# Mutating a minibinder against a Lysinibacillus peptidylprolyl isomerase

The starting design was an 86-residue minibinder set against a peptidylprolyl isomerase from Lysinibacillus.

Target: MKKLLFFMFFTVFLFTACHSSTLSITEIEVVPDKVQKAMDEKSTLQLLNVVDQDVSYIVFRSKGTVTVDLETQNNTITIKLDVTNEQDNAIKQHVYKLTLEPHHDTIDIQINGKSTSIDLVTGI

Starting binder: DEETRKVKFRFEDDTDFEIVITFYKDGTAEYEINDDTDSDLIYLLIEEMAIALKKFYNEDYMSIRALRVFKEFQKLFREIIKLLKQ

Co-folded model of the target and the binder:
Amino acid sequence: MKKLLFFMFFTVFLFTACHSSTLSITEIEVVPDKVQKAMDEKSTLQLLNVVDQDVSYIVFRSKGTVTVDLETQNNTITIKLDVTNEQDNAIKQHVYKLTLEPHHDTIDIQINGKSTSIDLVTGI
Amino acid sequence: DEETRKVKFRFEDDTDFEIVITFYKDGTAEYEINDDTDSDLIYLLIEEMAIALKKFYNEDYMSIRALRVFKEFQKLFREIIKLLKQ
């Protein structure tokens, strides 16, 4: 049924065209259960991909106070994590919800201005 | 061997089934599965995913295209795990 398959592709294309993804990053306090279960306490910087959703989660573990900012330059998204007041010995977990735009091709996560690799990518 | 990235799959059905792939800067990868089920198809998919994601090995940043490829492998692993549990 080539006409049915073509209609399905056309329908998917229209649905995608009606949904626009806006680049955003937001710290969340109420963490979804499936994200909470997959957080790895040994990782400093973890990215979680949710297979059924168009969002990703970033988990950052650090001492001190953390602020987040988002910059774009060309096709690169830069996530800036600024850590201060590291005298506090307690390691805190910060969970960010990340929504991406289709035309970007690179994510650069910087901790205090230094590009830092994601050490764990988890599919949930 | 300096580790660059680790990839983990975790499934919603409350099993402790995990597939872990560790990428190293020399372009090699190690595979670990915490399941006693022996399936040649799972190992084939792990190898294909490691080949597809090889671009991750030497970069401080994350390719968004690689995340999309990763998500397609998530879908495939999920479907295969479902079939193996029937």

The binder's first strand paired with the target backbone from D119 to G123. A loop and the start of its second helix lay along target D105 to D108, and the helix continued past target V51 and D52.

All structures and effects came from comparing computed models, without measurement. Each binder mutant was judged against the parent sequence, the best design up to then.

## V to A at position 7

Binder V7 only grazed target V121. The predicted consequence of the mutation was preserved binding, and the parent sequence stayed. Alanine made the same faint contact, suggesting that valine's extra methyl groups contributed little.

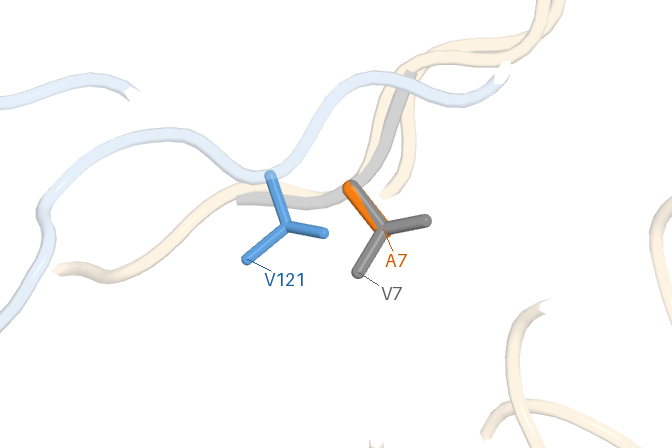
V to A at position 7 beside target V121, with the old side chain gray, the new one orange and target residues blue. These views use one predicted model apiece and draw its polar contacts as dashes; the text follows the consensus of the predictions, so the two can differ.

## R to D at position 78

Binder R78 formed a salt bridge with target D52. With aspartate, the binder was predicted to grip the target far worse, and the mutant was dropped. D78 found no lasting contact. Reversing the charge probably replaced attraction with repulsion.

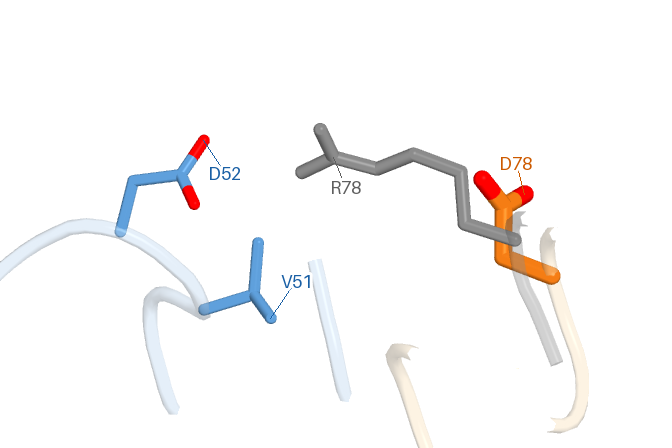
R to D at position 78, with target V51 and D52.

## E to R at position 12, D to Y at 14, I to E at 64, R to K at 68

Binder E12 paired with target K34, while D14 had no regular partner. I64 nestled against target L100 and H104 to I107, and R68 hydrogen-bonded to the target's P102 backbone.

Predicted affinity was greatly reduced, and the mutant was discarded. It could not be placed reliably. Burying a charge at position 64 may have been costly, but no mutation was tested alone.

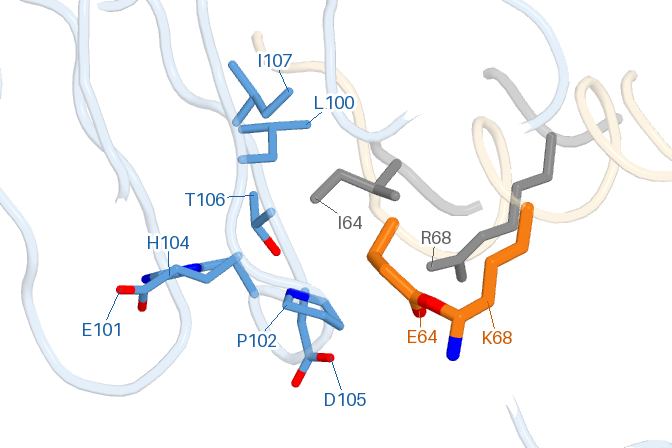
I to E at position 64 and R to K at 68, with target L100, P102 and H104 to I107.

## R to E at position 5

Binder R5 brushed target I118 and D119. The prediction was essentially no effect on binding, so the parent sequence remained. E5 made no persistent contact, and binder K8 replaced K6 opposite target D119. The strand apparently tolerated more than one alignment.

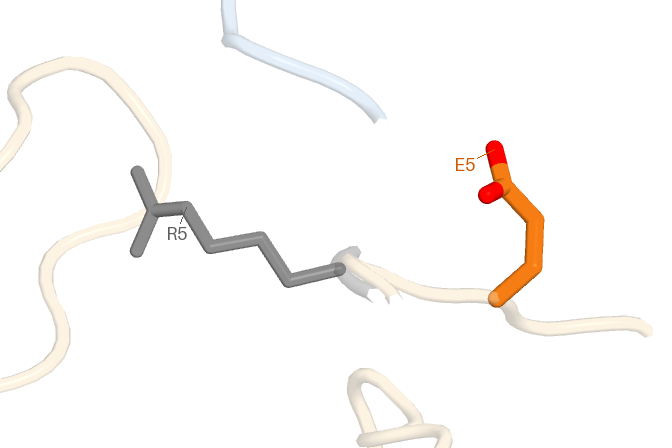
R to E at position 5, with the old binder overlaid on the new pose and no target residue close enough to draw.

## D to K at position 14, M to L at 62, S to A at 63, Q to A at 74

Binder D14 was unengaged, M62 met target I107 and I118, and S63 skimmed target D105. Q74 hydrogen-bonded to the backbone of target N49 and I124.

The modelled consequence was weakened binding, and the mutant was set aside. L62 kept methionine's contacts, but A74 lost the hydrogen bonds, and binder K8 lost its salt bridge to target D40. Either loss could have contributed.

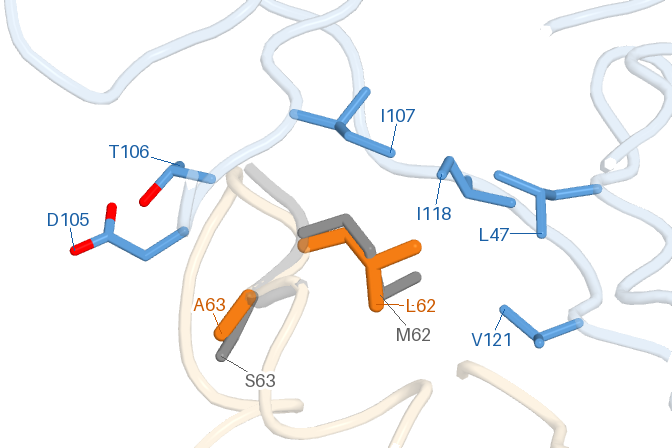
M to L at position 62 and S to A at 63, with target D105 to I107 and I118.

## K to I at position 71

Binder K71 rested on target V51 and hydrogen-bonded to the Q53 backbone. With isoleucine, the expected grip was about the same, and lysine was retained. I71 leaned on target N49 instead, perhaps offsetting the lost contacts.

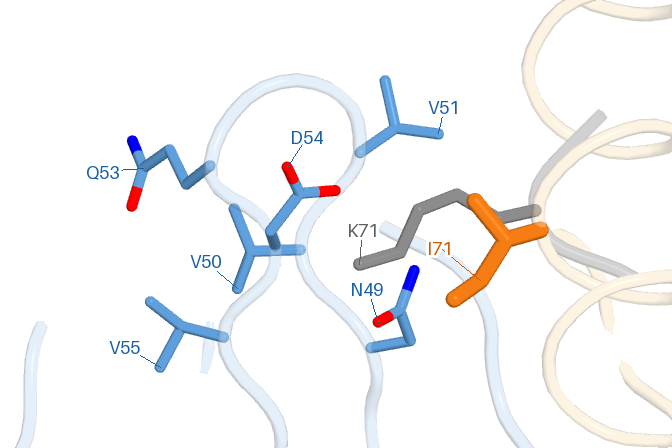
K to I at position 71, with target N49, V51 and Q53.

## Y to T at position 61

Binder Y61 lay against target T106 and D108. Predicted affinity improved, and this mutant became the parent sequence. T61 touched the same residues, so the contacts did not explain the gain. A small polar side chain may have fitted this polar surface more easily.

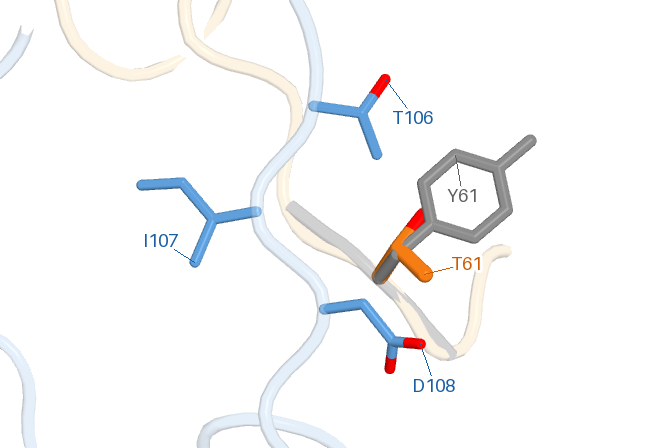
Y to T at position 61, with target T106 to D108.

## R to V at position 10, E to I at 59, L to S at 67, R to Y at 78

Binder R10 bonded through its backbone to target G123, and E59 grazed target S117. L67 contacted target L47 and N49, while R78 paired with target D52.

The prediction was reduced binding, and the parent sequence stood. The binder shifted, pulling T61 off its partners. V10 kept the backbone bond, but S67 abandoned target L47 and Y78 lost the salt bridge, both plausible costs.

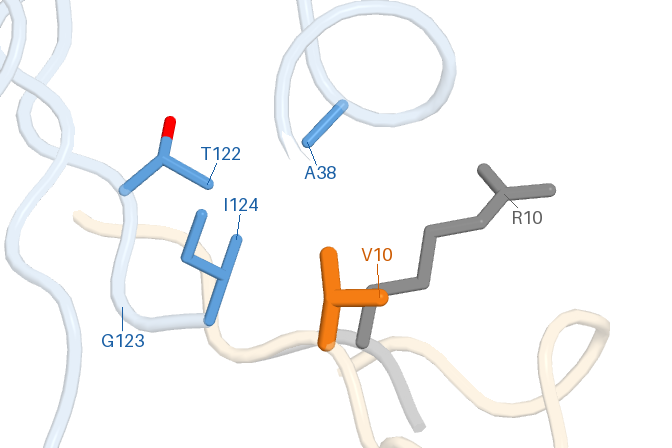
R to V at position 10, with target A38 and T122 to I124.

## E to I at position 12

Binder E12 formed a salt bridge with target K34. The computed consequence of the mutation was strengthened binding, and it was carried forward.

The strand slid along the target, so that the backbones of binder K8, R10 and I12 paired with target D119, V121 and G123. Isoleucine favors strand conformations and may have stabilized this alignment. Sliding alone seemed insufficient, since the position 5 mutant had shifted similarly without benefit.

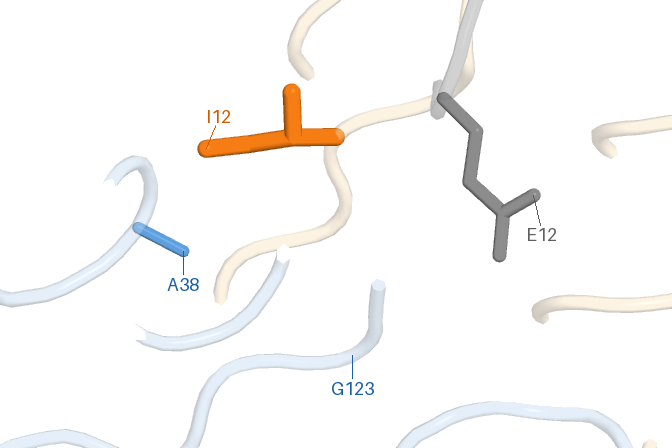
E to I at position 12, with target A38 and G123 and the old binder overlaid on the new pose.

## K to F at position 8, R to H at 10, I to T at 12, I to N at 64

Binder K8, R10 and I12 made the strand pairing, and I64 sat against target L100 and H104 to I107. With these mutations, the predicted grip was far worse, and none was kept. No dependable pose emerged. Disturbing the strand and a hydrophobic anchor together may have left too little support.

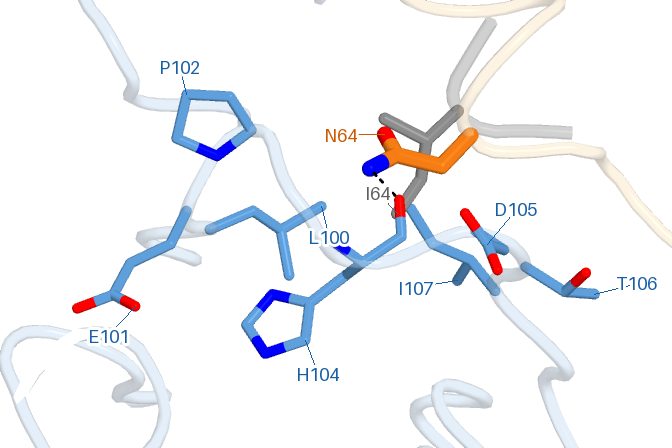
I to N at position 64, with target L100 and H104 to I107.

## L to R at position 83

Binder L83 had no consistent target contact. Predicted affinity was essentially unchanged, and the parent sequence stayed. R83 also made none, probably because this end of the helix lay outside the interface.

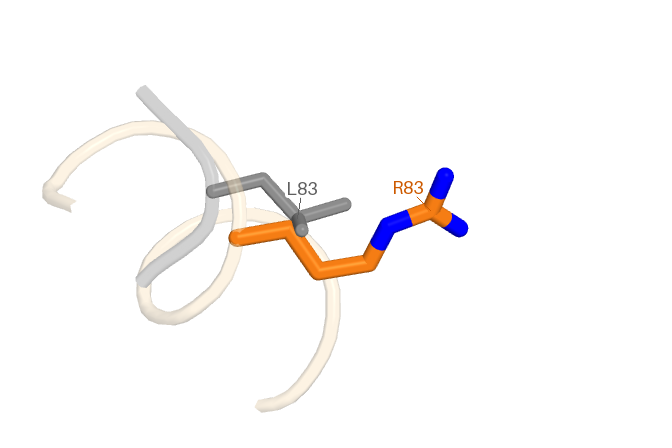
L to R at position 83, with no target residue close enough to draw.

## T to Y at position 61

Binder T61 touched target T106 and D108. Restoring tyrosine was predicted to reduce binding, so threonine remained. Y61 contacted only T106. The preference for threonine had now appeared in two backgrounds, suggesting that the ring fitted less well.

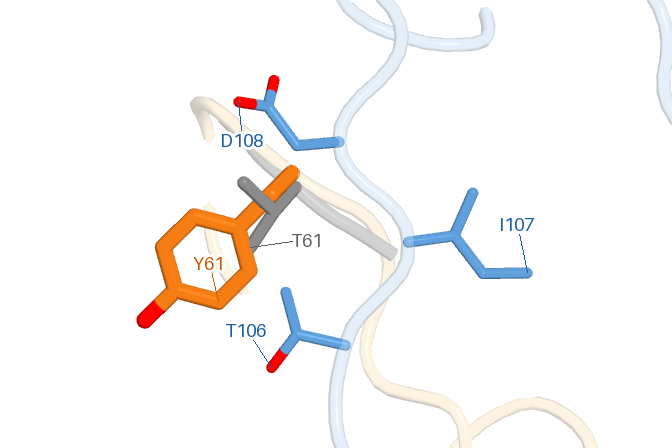
T to Y at position 61, with target T106 to D108.

## I to F at position 12, S to Y at 63, I to H at 64, L to I at 67

Binder I12 paired with target G123, and S63 skimmed target D105. I64 occupied its patch around target I107, and L67 touched target L47.

The predicted consequence was greatly weakened binding, and the mutant was dropped. The binder moved and its strand slipped back. H64 scarcely reached the target, while I67 took over contact with target L100 and I107. Losing the position 64 anchor was one possible cause.

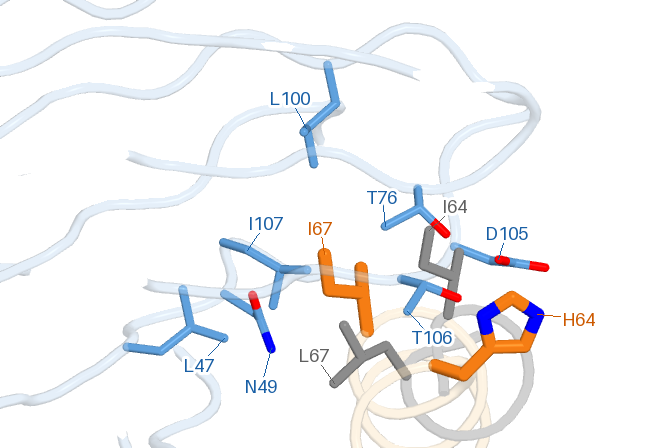
I to H at position 64 and L to I at 67, with target L47, L100 and D105 to I107 and the old binder overlaid on the new pose.

## F to M at position 9, F to Q at 11, F to L at 70, K to P at 71

Binder F9 and F70 pressed on target V121, and F70 also covered G123, which binder F11 grazed. K71 met target V51 and Q53.

With these mutations, the modelled grip was far worse, and the parent sequence held. Q11 gained a hydrogen bond to target G123, but M9 made only faint contact and L70 disengaged. Lost aromatic packing and a proline straining the helix were both likely costs.

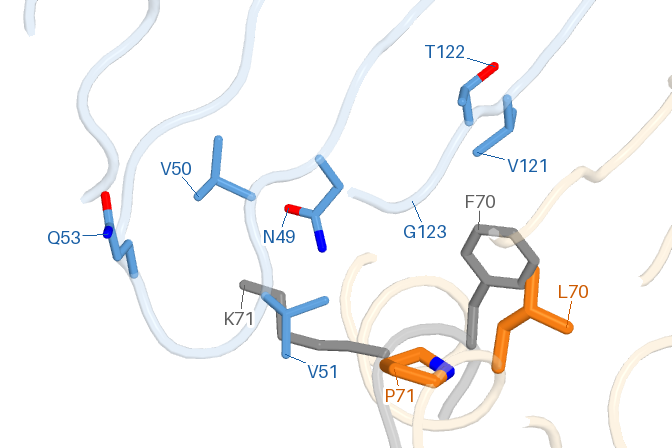
K to P at position 71 and F to L at 70, with target V51, Q53 and V121 to G123.

## R to L at position 10, T to I at 61, Q to M at 74, K to V at 75

Binder R10 hydrogen-bonded to target A38 and T122, and T61 touched target T106 and D108. Q74 bonded to the backbone of target G123 and I124, and K75 lay against target V51.

Predicted affinity was sharply reduced, and the mutant was discarded. L10 kept the strand pairing, but it and M74 lost their side-chain hydrogen bonds, and V75 hardly reached target V51. Binder R78 also came near the like-charged target K34. These changes may have added up.

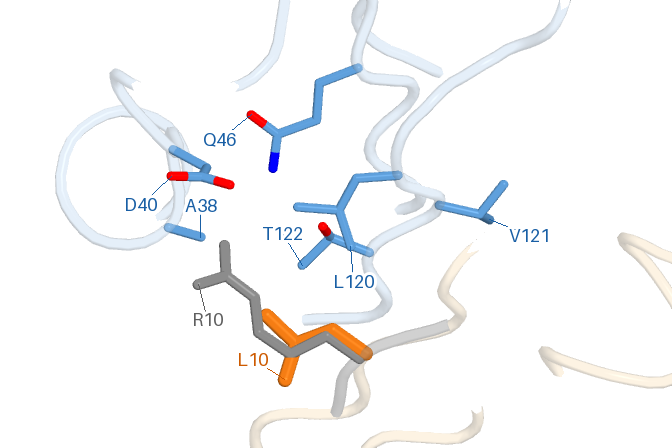
R to L at position 10, with target A38 and L120 to T122.

## N to T at position 58, D to P at 60, I to L at 64, Q to T at 74

Binder N58 was unengaged, and D60 brushed target T116 and S117. I64 held its usual patch, while Q74 touched target V51 and bonded to G123 and I124.

The prediction was enhanced binding, and all four mutations were kept. P60 met target S115, and binder E59 gained a hydrogen bond to target S117. L64 retained its partners except target L100. T74 kept glutamine's packing without its hydrogen bonds, which therefore seemed dispensable here. Proline may have stiffened the loop, but no single mutation could be credited.

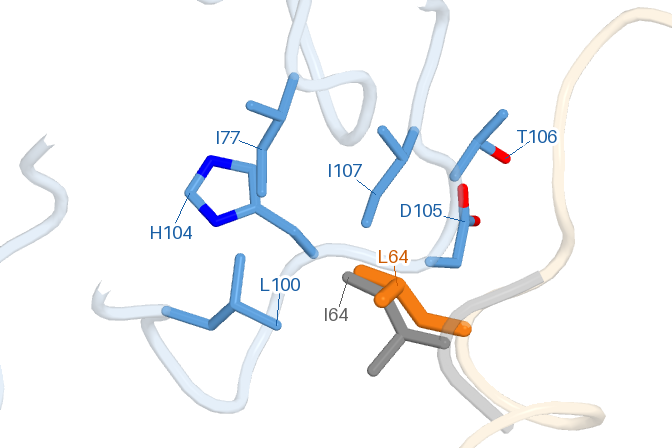
I to L at position 64, with target L100 and H104 to I107.

## The resulting design and what the target favors

That mutant was the best overall, with a confidently modelled interface and far better predicted binding than the start. It carried I12, T58, P60, T61, L64 and T74.

Final binder: DEETRKVKFRFIDDTDFEIVITFYKDGTAEYEINDDTDSDLIYLLIEEMAIALKKFYTEPTMSLRALRVFKEFTKLFREIIKLLKQ

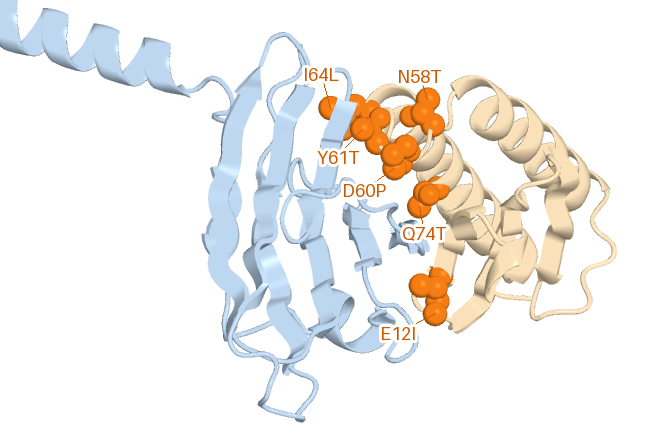
The final complex, with the target pale blue, the binder pale orange and side chains that differ from the start as orange spheres.

The predictions favored a binder strand paired with target D119 to G123, with isoleucine over glutamate at position 12. They preferred threonine to tyrosine at binder position 61 and a positive charge at 78, facing target D52. Binder positions 5, 7, 71 and 83 tolerated the substitutions tried.

Less directly, combined mutations supported isoleucine or leucine at binder position 64 against target H104 to I107, leucine at 67 against target L47, phenylalanines at 9 and 70 over target V121, and arginine at 10 reaching target A38. The clearest thing to avoid was an acid at binder position 78. Polar residues at 64 and proline within the second helix were also suspect, appearing only in mutants predicted to bind far worse.